# Shaping a minibinder against the antitoxin SocA

The target is SocA, an antitoxin from the bacterium Caulobacter vibrioides.

Target sequence: MPPLTQDPQSVDARAVANLLLDKAAALDIPISNLALQKLLYFAHGRFLVDKGRPLVNGFFEAWKFGPVHPVVYRCFSANGPKYIINRAIKKDILSGLHIIVSPPRDQDIHEGIERVLLTMGRMSASQLVAVSHASGGPWDVIANGPGTNLGLGLRICDKVIKDRFRFQKVSVSVPPGLGDTLEEAPPS

The binder is a 65-residue miniprotein with three helices.

Starting design: MKFFKKFFKGWSKEELEEFAKEFQEWSEFYKKSMKKHPGLFDKDDKEFFKDMQEMYKELQELLKQ

Co-folded model of the target and the binder:
């Protein structure tokens, strides 16, 4: 199997997150930070399989409740478990003002985000976590596999995601007691 | 019930019932999405839905106990 290499055309994860939030709002789908992380991960994994390139730059980590993009997480962490109403911002160097990170215009990205919202966008927190924890899937092998024992960290690299993105054959584990408004648990 | 009996180990009946309700709501949404946007859904999307339906059948068997 050929190794995945970094695709120079991958886009700012904050821009893709803002696109997802815009499209979800247009569909009347409320999105928490936990849901955002899972939906971005699923869109990213599907994009790797379908298009052979990453949807977002940066990396996902294997946190307690599934994959998280730490850069995107931090943009929305002030919301806690509440639905997101804000957008990721950046400081514009020329003006010195904080501006909204512009969503990408790429049509393949738009279609990928629309697909993930129309399939998984109304899943509950418990359902999203359950699918992300699929046995033998990308999260499972990092969180519970040999790399954990060797101290290789939490990173779920794009090769692992592409190679193990198998949500058609779900074998899942979900921690008991997940509720309606689940909040991410960053690693200690 | 080969996949999901271990998955639901330790869950209360109330938690199982809540998950079943969430599943039905999501399933109706997915069906509406497929009808409204048929060109967006491929074979992998349909297989995913089928796998989730199998999980739901196992959940219903547990709720009968």
């Amino acid at each position: 199997m050929p190794p995945l290499t970094q695709d120079p055309q991958s886009v700012d994860a904050r821009a893709v997150a803002n696109l997802l939030l815009d499209k979800a709002a247009a569909l009347d789908i409320p999105i928490s930070n936990l849901a955002l992380q899972k939906l971005l991960y699923f869109a990213h994994g599907r994009f790797l399989v379908d298009k052979g390139r990453p949807l977002v730059n940066g990396f996902f980590e294997a946190w307690k409740f599934g994959p998280v993009h730490p850069v995107v997480y931090r943009c929305f962490s002030a919301n806690g478990p509440k639905y997101i109403i804000n957008r990721a911002i950046k400081k514009d160097i020329l003006s010195g003002l904080h501006i909204i990170v512009s969503p990408p215009r790429d049509q393949d990205i738009h279609e990928g985000i629309e697909r993930v919202l129309l399939t998984m966008g109304r899943m509950s927190a418990s359902q999203l976590v359950a699918v992300s924890h699929a046995s033998g899937g990308p999260w499972d092998v990092i969180a519970n596999g040999p790399g954990t024992n060797l101290g290789l960290g939490l990173r779920i690299c794009d090769k692992v995601i592409k190679d193990r993105f198998r949500f058609q054959k779900v074998s899942v584990s979900v921690p008991p007691g997940l509720g309606d408004t689940l909040e991410e648990a960053p690693p200690s | 019930m080969k996949f999901f009996k271990k998955f639901f180990k330790g869950w209360s009946k109330e938690e199982l019932e809540e998950f079943a309700k969430e599943f039905q709501e999501w399933s109706e949404f997915y069906k509406k999405s497929m009808k409204k946007h048929p060109g967006l859904f491929d074979k992998d999307d349909k297989e995913f839905f089928k796998d989730m339906q199998e999980m739901y059948k196992e959940l219903q068997e547990l709720l009968k106990q």

The site on SocA runs from a helix bearing R115, L118 and T119, through a loop holding R122, M123 and S124, into a helix bearing Q127 and V131. It also takes in the target's R46 and a long loop that includes F167, V172 and P176. All structures and outcomes here come from computation, not from an assay.

Each step starts from the best design so far and is compared with it. Substitutions are always in the binder, and residues numbered above 65 always belong to the target.

## Along the binder's second helix

Step 1. In the presence of F to L at position 23, predicted binding appears greatly diminished. F23, in helix 2, only grazes target Q127, yet the leucine variant cannot be placed reliably on SocA. So small a contact does not explain the loss; the ring may instead support the binder's own fold. F23 stays.

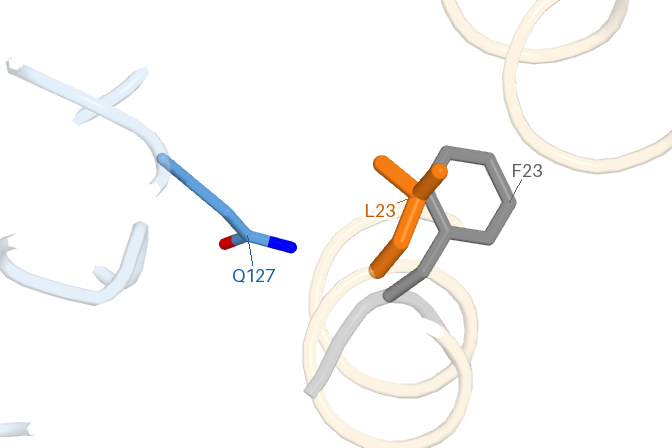
F to L at position 23 beside target Q127, with the old side chain in gray, the new one in orange and the target in blue. Dashes in these pictures mark polar contacts in a single prediction; only those that persist from model to model count as bonds in the text.

Step 2. The variant with F to W at position 19 behaves as an improved binder in the prediction. F19, in helix 2, rests against target Q127. Tryptophan keeps that contact and reaches P176, while binder M52 gains contact with M123. The larger ring plausibly helps by spanning more of the target's surface. W19 is carried forward.

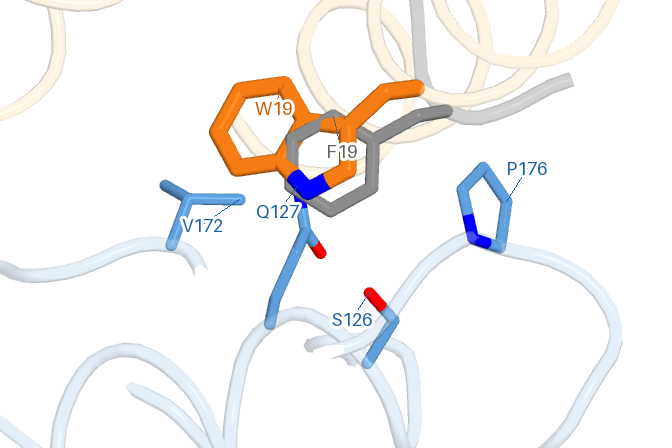
F to W at position 19, with target S126, Q127, V172 and P176.

Step 3. With E to M at position 15, the binder is predicted to grip the target less well. E15, early in helix 2, lies against target P175, whereas methionine meets L178. Binder W11 and E18 lose their contacts with P175 and P176, respectively, and new contacts from helix 1 apparently do not compensate. E15 stays.

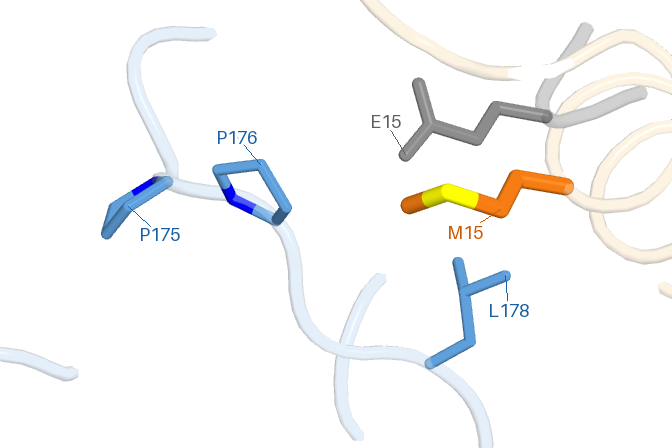
E to M at position 15, with target P175, P176 and L178.

Step 4. In the presence of F to N at position 29, modelled binding appears diminished. Binder F29, in helix 2, nestles against the target's I29, L118 and R122. Small, polar asparagine retains only R122, and binder S33 loses its hydrogen bond to the L118 backbone. This patch seems to want a broad nonpolar surface, and F29 remains.

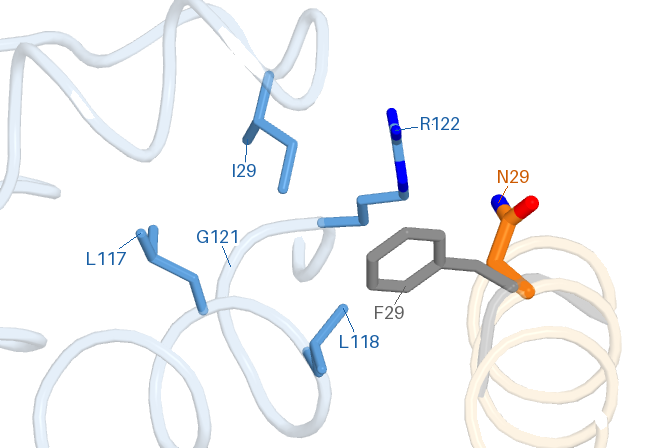
F to N at position 29, with target I29, L117, L118 and R122.

## Around target R46, L118 and T119

Step 5. The variant combining W to F at position 19 and D to V at position 45 is computed to be a compromised binder. Phenylalanine still touches target Q127 and P176. In helix 3, valine gives up the salt bridges that D45 makes with target R46 and R115, and simply lies against R115 and T119. Either the smaller ring or the missing charge could be responsible. Neither substitution is kept.

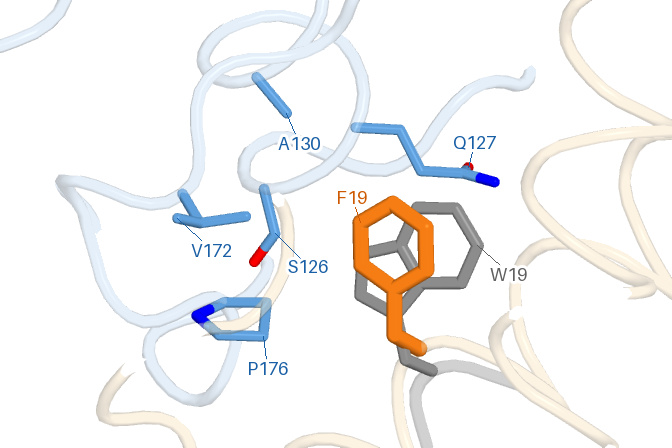
W to F at position 19, with target S126, Q127, A130 and P176.

Step 6. With F to H at position 29, the binder's predicted grip is far worse. Like asparagine, histidine holds on to target R122 but loses target I29 and L118, and the hydrogen bond from binder S33 disappears again. A polar ring seems a poor substitute for a hydrophobic one, although the contacts do not explain why it fares worse than asparagine. F29 stays.

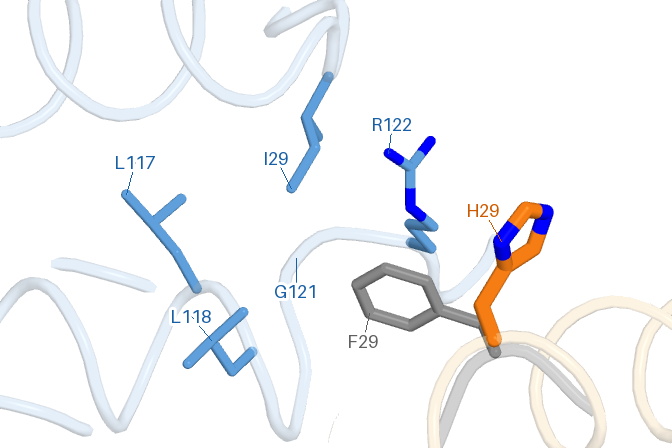
F to H at position 29, with target I29, L118, G121 and R122.

Step 7. In the presence of F to T at position 41, computed binding falls sharply. F41, in the loop between helices 2 and 3, leans on target T119, which the shorter threonine hardly reaches. The backbone of neighbouring binder L40 also loses its hydrogen bond to R115. The ring may brace this loop against the target helix, and it is retained.

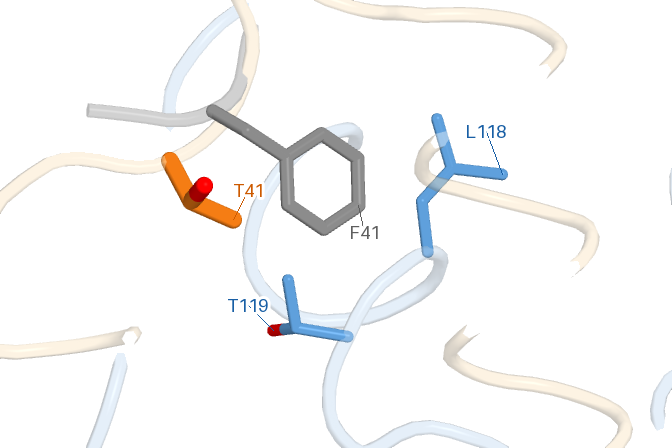
F to T at position 41, with target L118 and T119.

## Around target M123 and S124

Step 8. The variant pairing E to D at position 22 with D to A at position 51 is predicted to be an improved binder. In helix 2, D22 keeps the hydrogen bond and packing that E22 has with target S124, using a shorter, less flexible side chain. Position 51, in helix 3, has no lasting target contact before or after, though alanine generally favors a helix. The contacts do not explain the gain, and neither substitution can be credited alone. Both are carried forward.

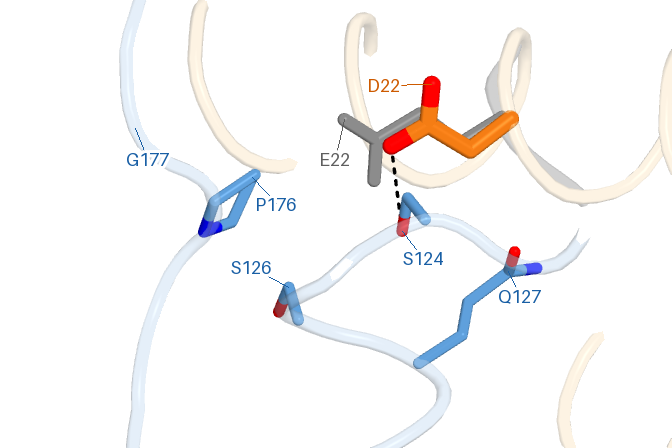
E to D at position 22, with target S124, S126 and Q127.

Step 9. With F to M at position 48, the binder is expected to grip the target about the same. F48, in helix 3, sits among target M123, V131 and F167. Methionine keeps M123 and F167 and trades V131 for M120. A flexible hydrophobic chain can apparently stand in for the ring here, but with no gain, F48 remains.

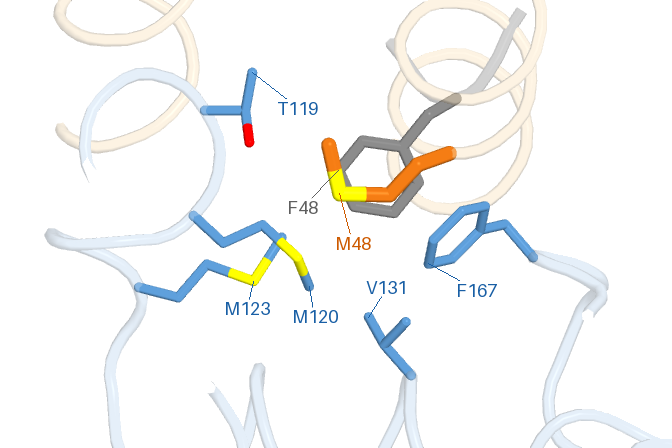
F to M at position 48, with target M120, M123, V131 and F167.

## The target helix from E111 to T119

Step 10. In the presence of D to Y at position 45, predicted binding appears weaker. Tyrosine spreads over target R115, T119 and F167 but cannot form aspartate's salt bridges with target R46 and R115. Valine loses the same bridges in step 5, and this single substitution suggests that added packing does not make up for the negative charge. D45 stays.

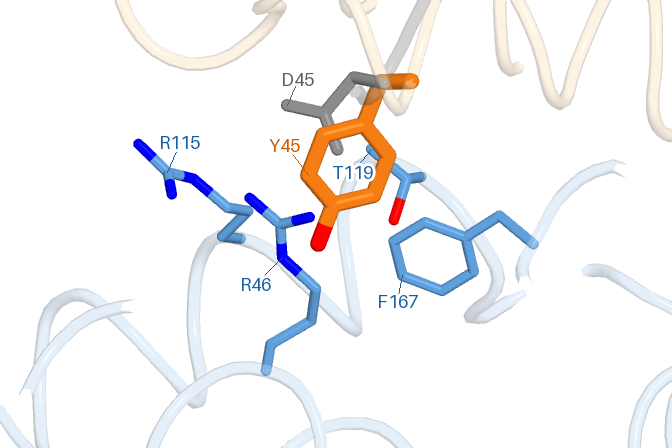
D to Y at position 45, with target R46, R115, T119 and F167.

Step 11. The variant with L to H at position 40 is predicted to bind about as well as the best design so far. Loop residue L40 touches target E111 and hydrogen bonds through its backbone to R115. Histidine instead hydrogen bonds to E114 and lies against both E114 and L118. The exchange seems to be an even one, and L40 is kept.

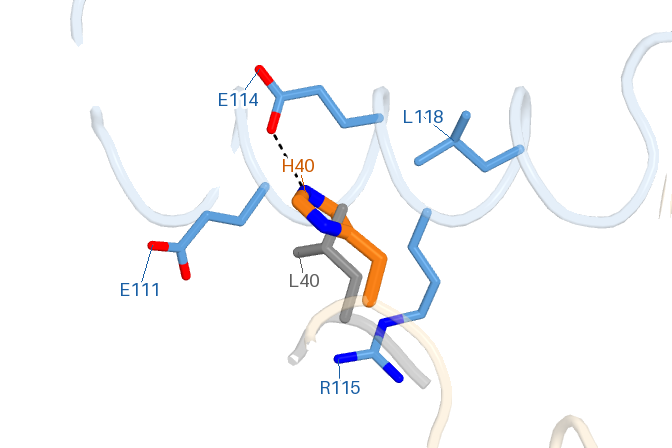
L to H at position 40, with target E111, E114, R115 and L118.

Step 12. With Y to H at position 30, the modelled grip on the target is worse. Both rings reach target T119 from helix 2, but in the variant binder F41 loses T119 and binder L40 loses E111. The larger tyrosine may therefore help to seat the binder's nearby loop. Y30 remains.

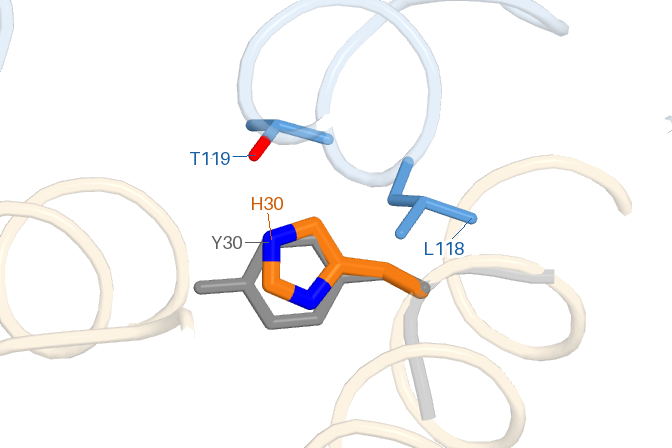
Y to H at position 30, with target L118 and T119.

## The target's long loop and the face under helix 2

Step 13. In the presence of W to M at position 11 and M to L at position 55, computed binding appears diminished. W11, in the binder's first loop, rests on target P175, while methionine meets V174. In helix 3, L55 settles against V172, which M55 only brushes. Binder W19 also loses a hydrogen bond to S126 that is present in the best design so far. The effects of the two substitutions cannot be separated, and both are dropped.

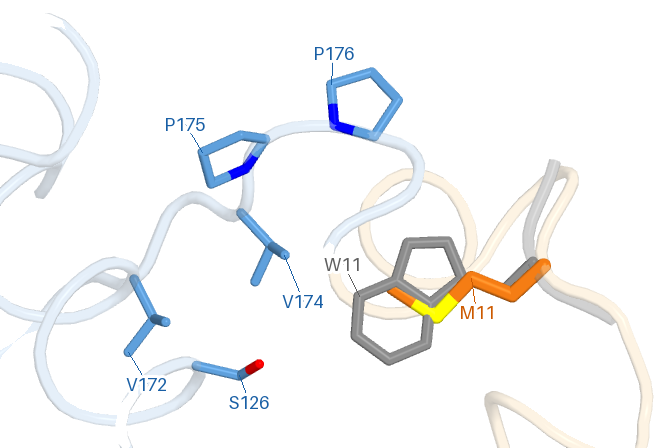
W to M at position 11, with target V172, V174, P175 and P176.

Step 14. The variant with F to G at position 29 and A to G at position 51 behaves as a severely compromised binder in the prediction. G29 has no side chain to offer the target's I29, L118 and R122, and position 51 still makes no stable contact. The binder shifts on the target, losing the hydrogen bonds from its D22 to S124 and its S33 to L118. Lost packing and glycine's tendency to loosen helices could both contribute. F29 and A51 stay.

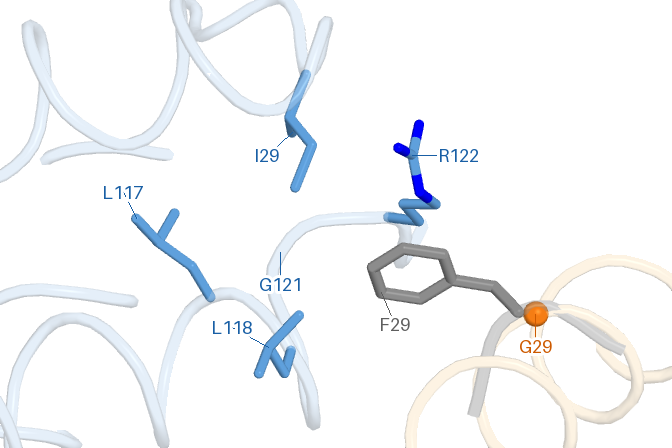
F to G at position 29, with target I29, L117, L118 and R122.

Step 15. With W to F at position 19, now on its own, the binder is predicted to hold the target less well. Both rings lie against target S126 and Q127, but phenylalanine lacks the ring NH and loses the hydrogen bond to S126. Binder M52 also parts from M123, and binder D45 loses its salt bridge to R115. Together with step 2, this suggests that tryptophan's size and polar edge suit the spot. W19 stays.

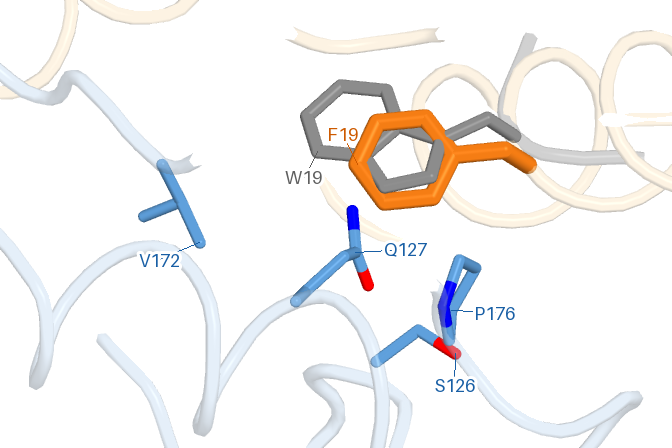
W to F at position 19, with target S126, Q127, V172 and P176.

Step 16. In the presence of F to S at position 29, predicted binding appears reduced. Serine keeps target R122 but not target I29 or L118, and binder S33 once more loses its hydrogen bond to the L118 backbone. Every replacement tried here shares those losses, which suggests that phenylalanine both covers the hydrophobic patch and holds S33 in position. F29 is retained.

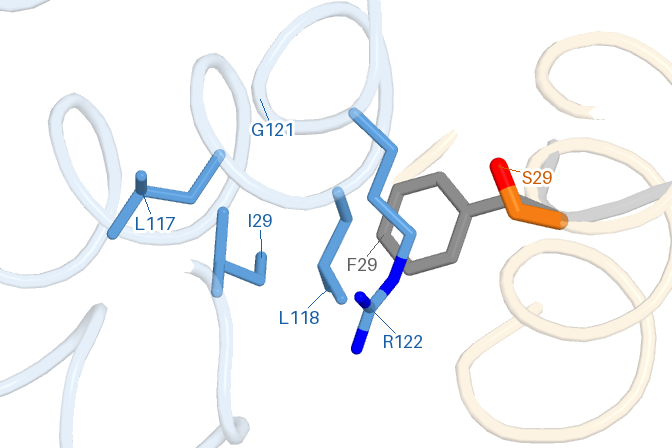
F to S at position 29, with target I29, L118, G121 and R122.

## Along the binder's third helix

Step 17. The variant with M to W at position 52 is computed to be a slightly improved binder. M52, in helix 3, touches only target M123. Tryptophan keeps that contact and extends to Q127 and V131, so the small gain probably comes from filling more of the space beside the target helix. W52 is carried forward.

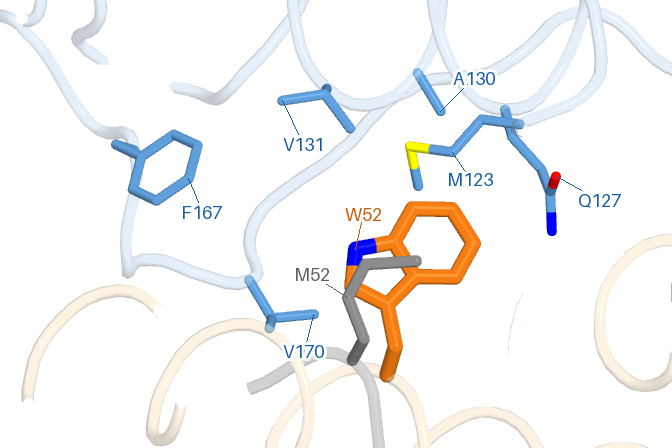
M to W at position 52, with target M123, Q127, A130 and V131.

Step 18. With D to Q at position 44, the binder's expected grip is about the same. D44, near the start of helix 3, only skims the target's R46, F167 and Q168, while glutamine rests against that arginine. Unlike its neighbour D45, this aspartate makes no salt bridge to the target, which may be why its charge is dispensable. D44 stays.

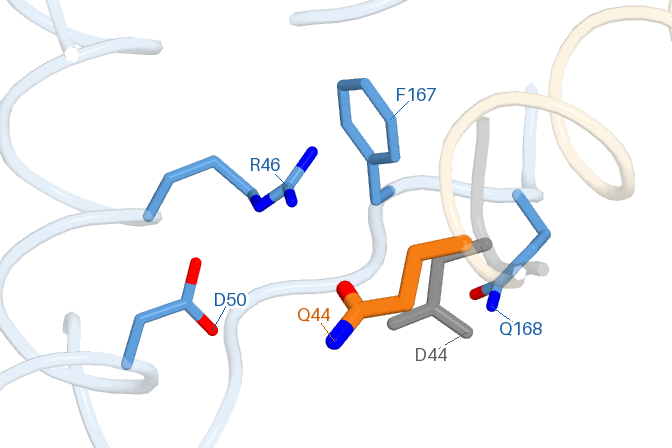
D to Q at position 44, with target R46, F167 and Q168.

## The interface as a whole

The best design overall comes from step 17. It carries F to W at position 19, E to D at position 22, D to A at position 51 and M to W at position 52. It is predicted to bind far better than the starting design, and its interface is modelled with confidence.

Final design: MKFFKKFFKGWSKEELEEWAKDFQEWSEFYKKSMKKHPGLFDKDDKEFFKAWQEMYKELQELLKQ

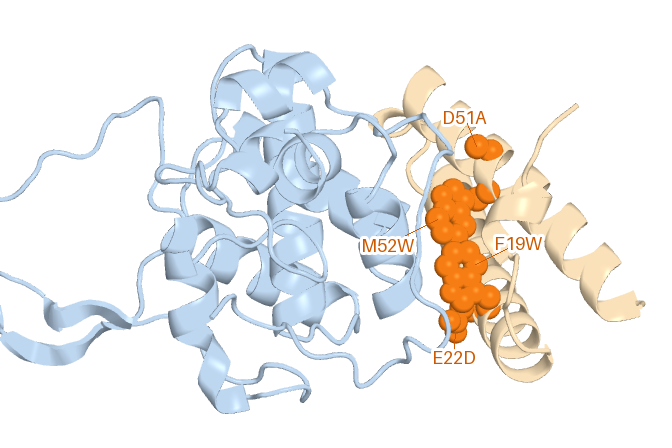
The final complex, with the target in pale blue, the binder in pale orange and the side chains that differ from the start as orange spheres.

Against SocA, the predictions favor a face of large, mostly aromatic side chains. Binder F29 covers the target's I29, L118 and R122, while binder Y30 and F41 meet T119. Tryptophan is preferred at position 19, beside S126 and Q127, and slightly preferred at position 52, over M123 and V131. Phenylalanine is strongly favored over leucine at position 23 despite making little contact.

Among the polar contacts, the predictions favor aspartate at position 45, opposite target R46. Aspartate at position 22 preserves the hydrogen bond to S124 and does well when paired with alanine at position 51. There is some freedom elsewhere: position 48 accepts F or M, position 40 accepts L or H, and position 44 accepts D or Q.

The changes to avoid, by these predictions, are small or polar residues at positions 29 and 41, smaller rings at 19 and 30, loss of the charge at 45 and methionine at 15. Glycines at 29 and 51 together are also disfavored, as is methionine at 11 paired with leucine at 55.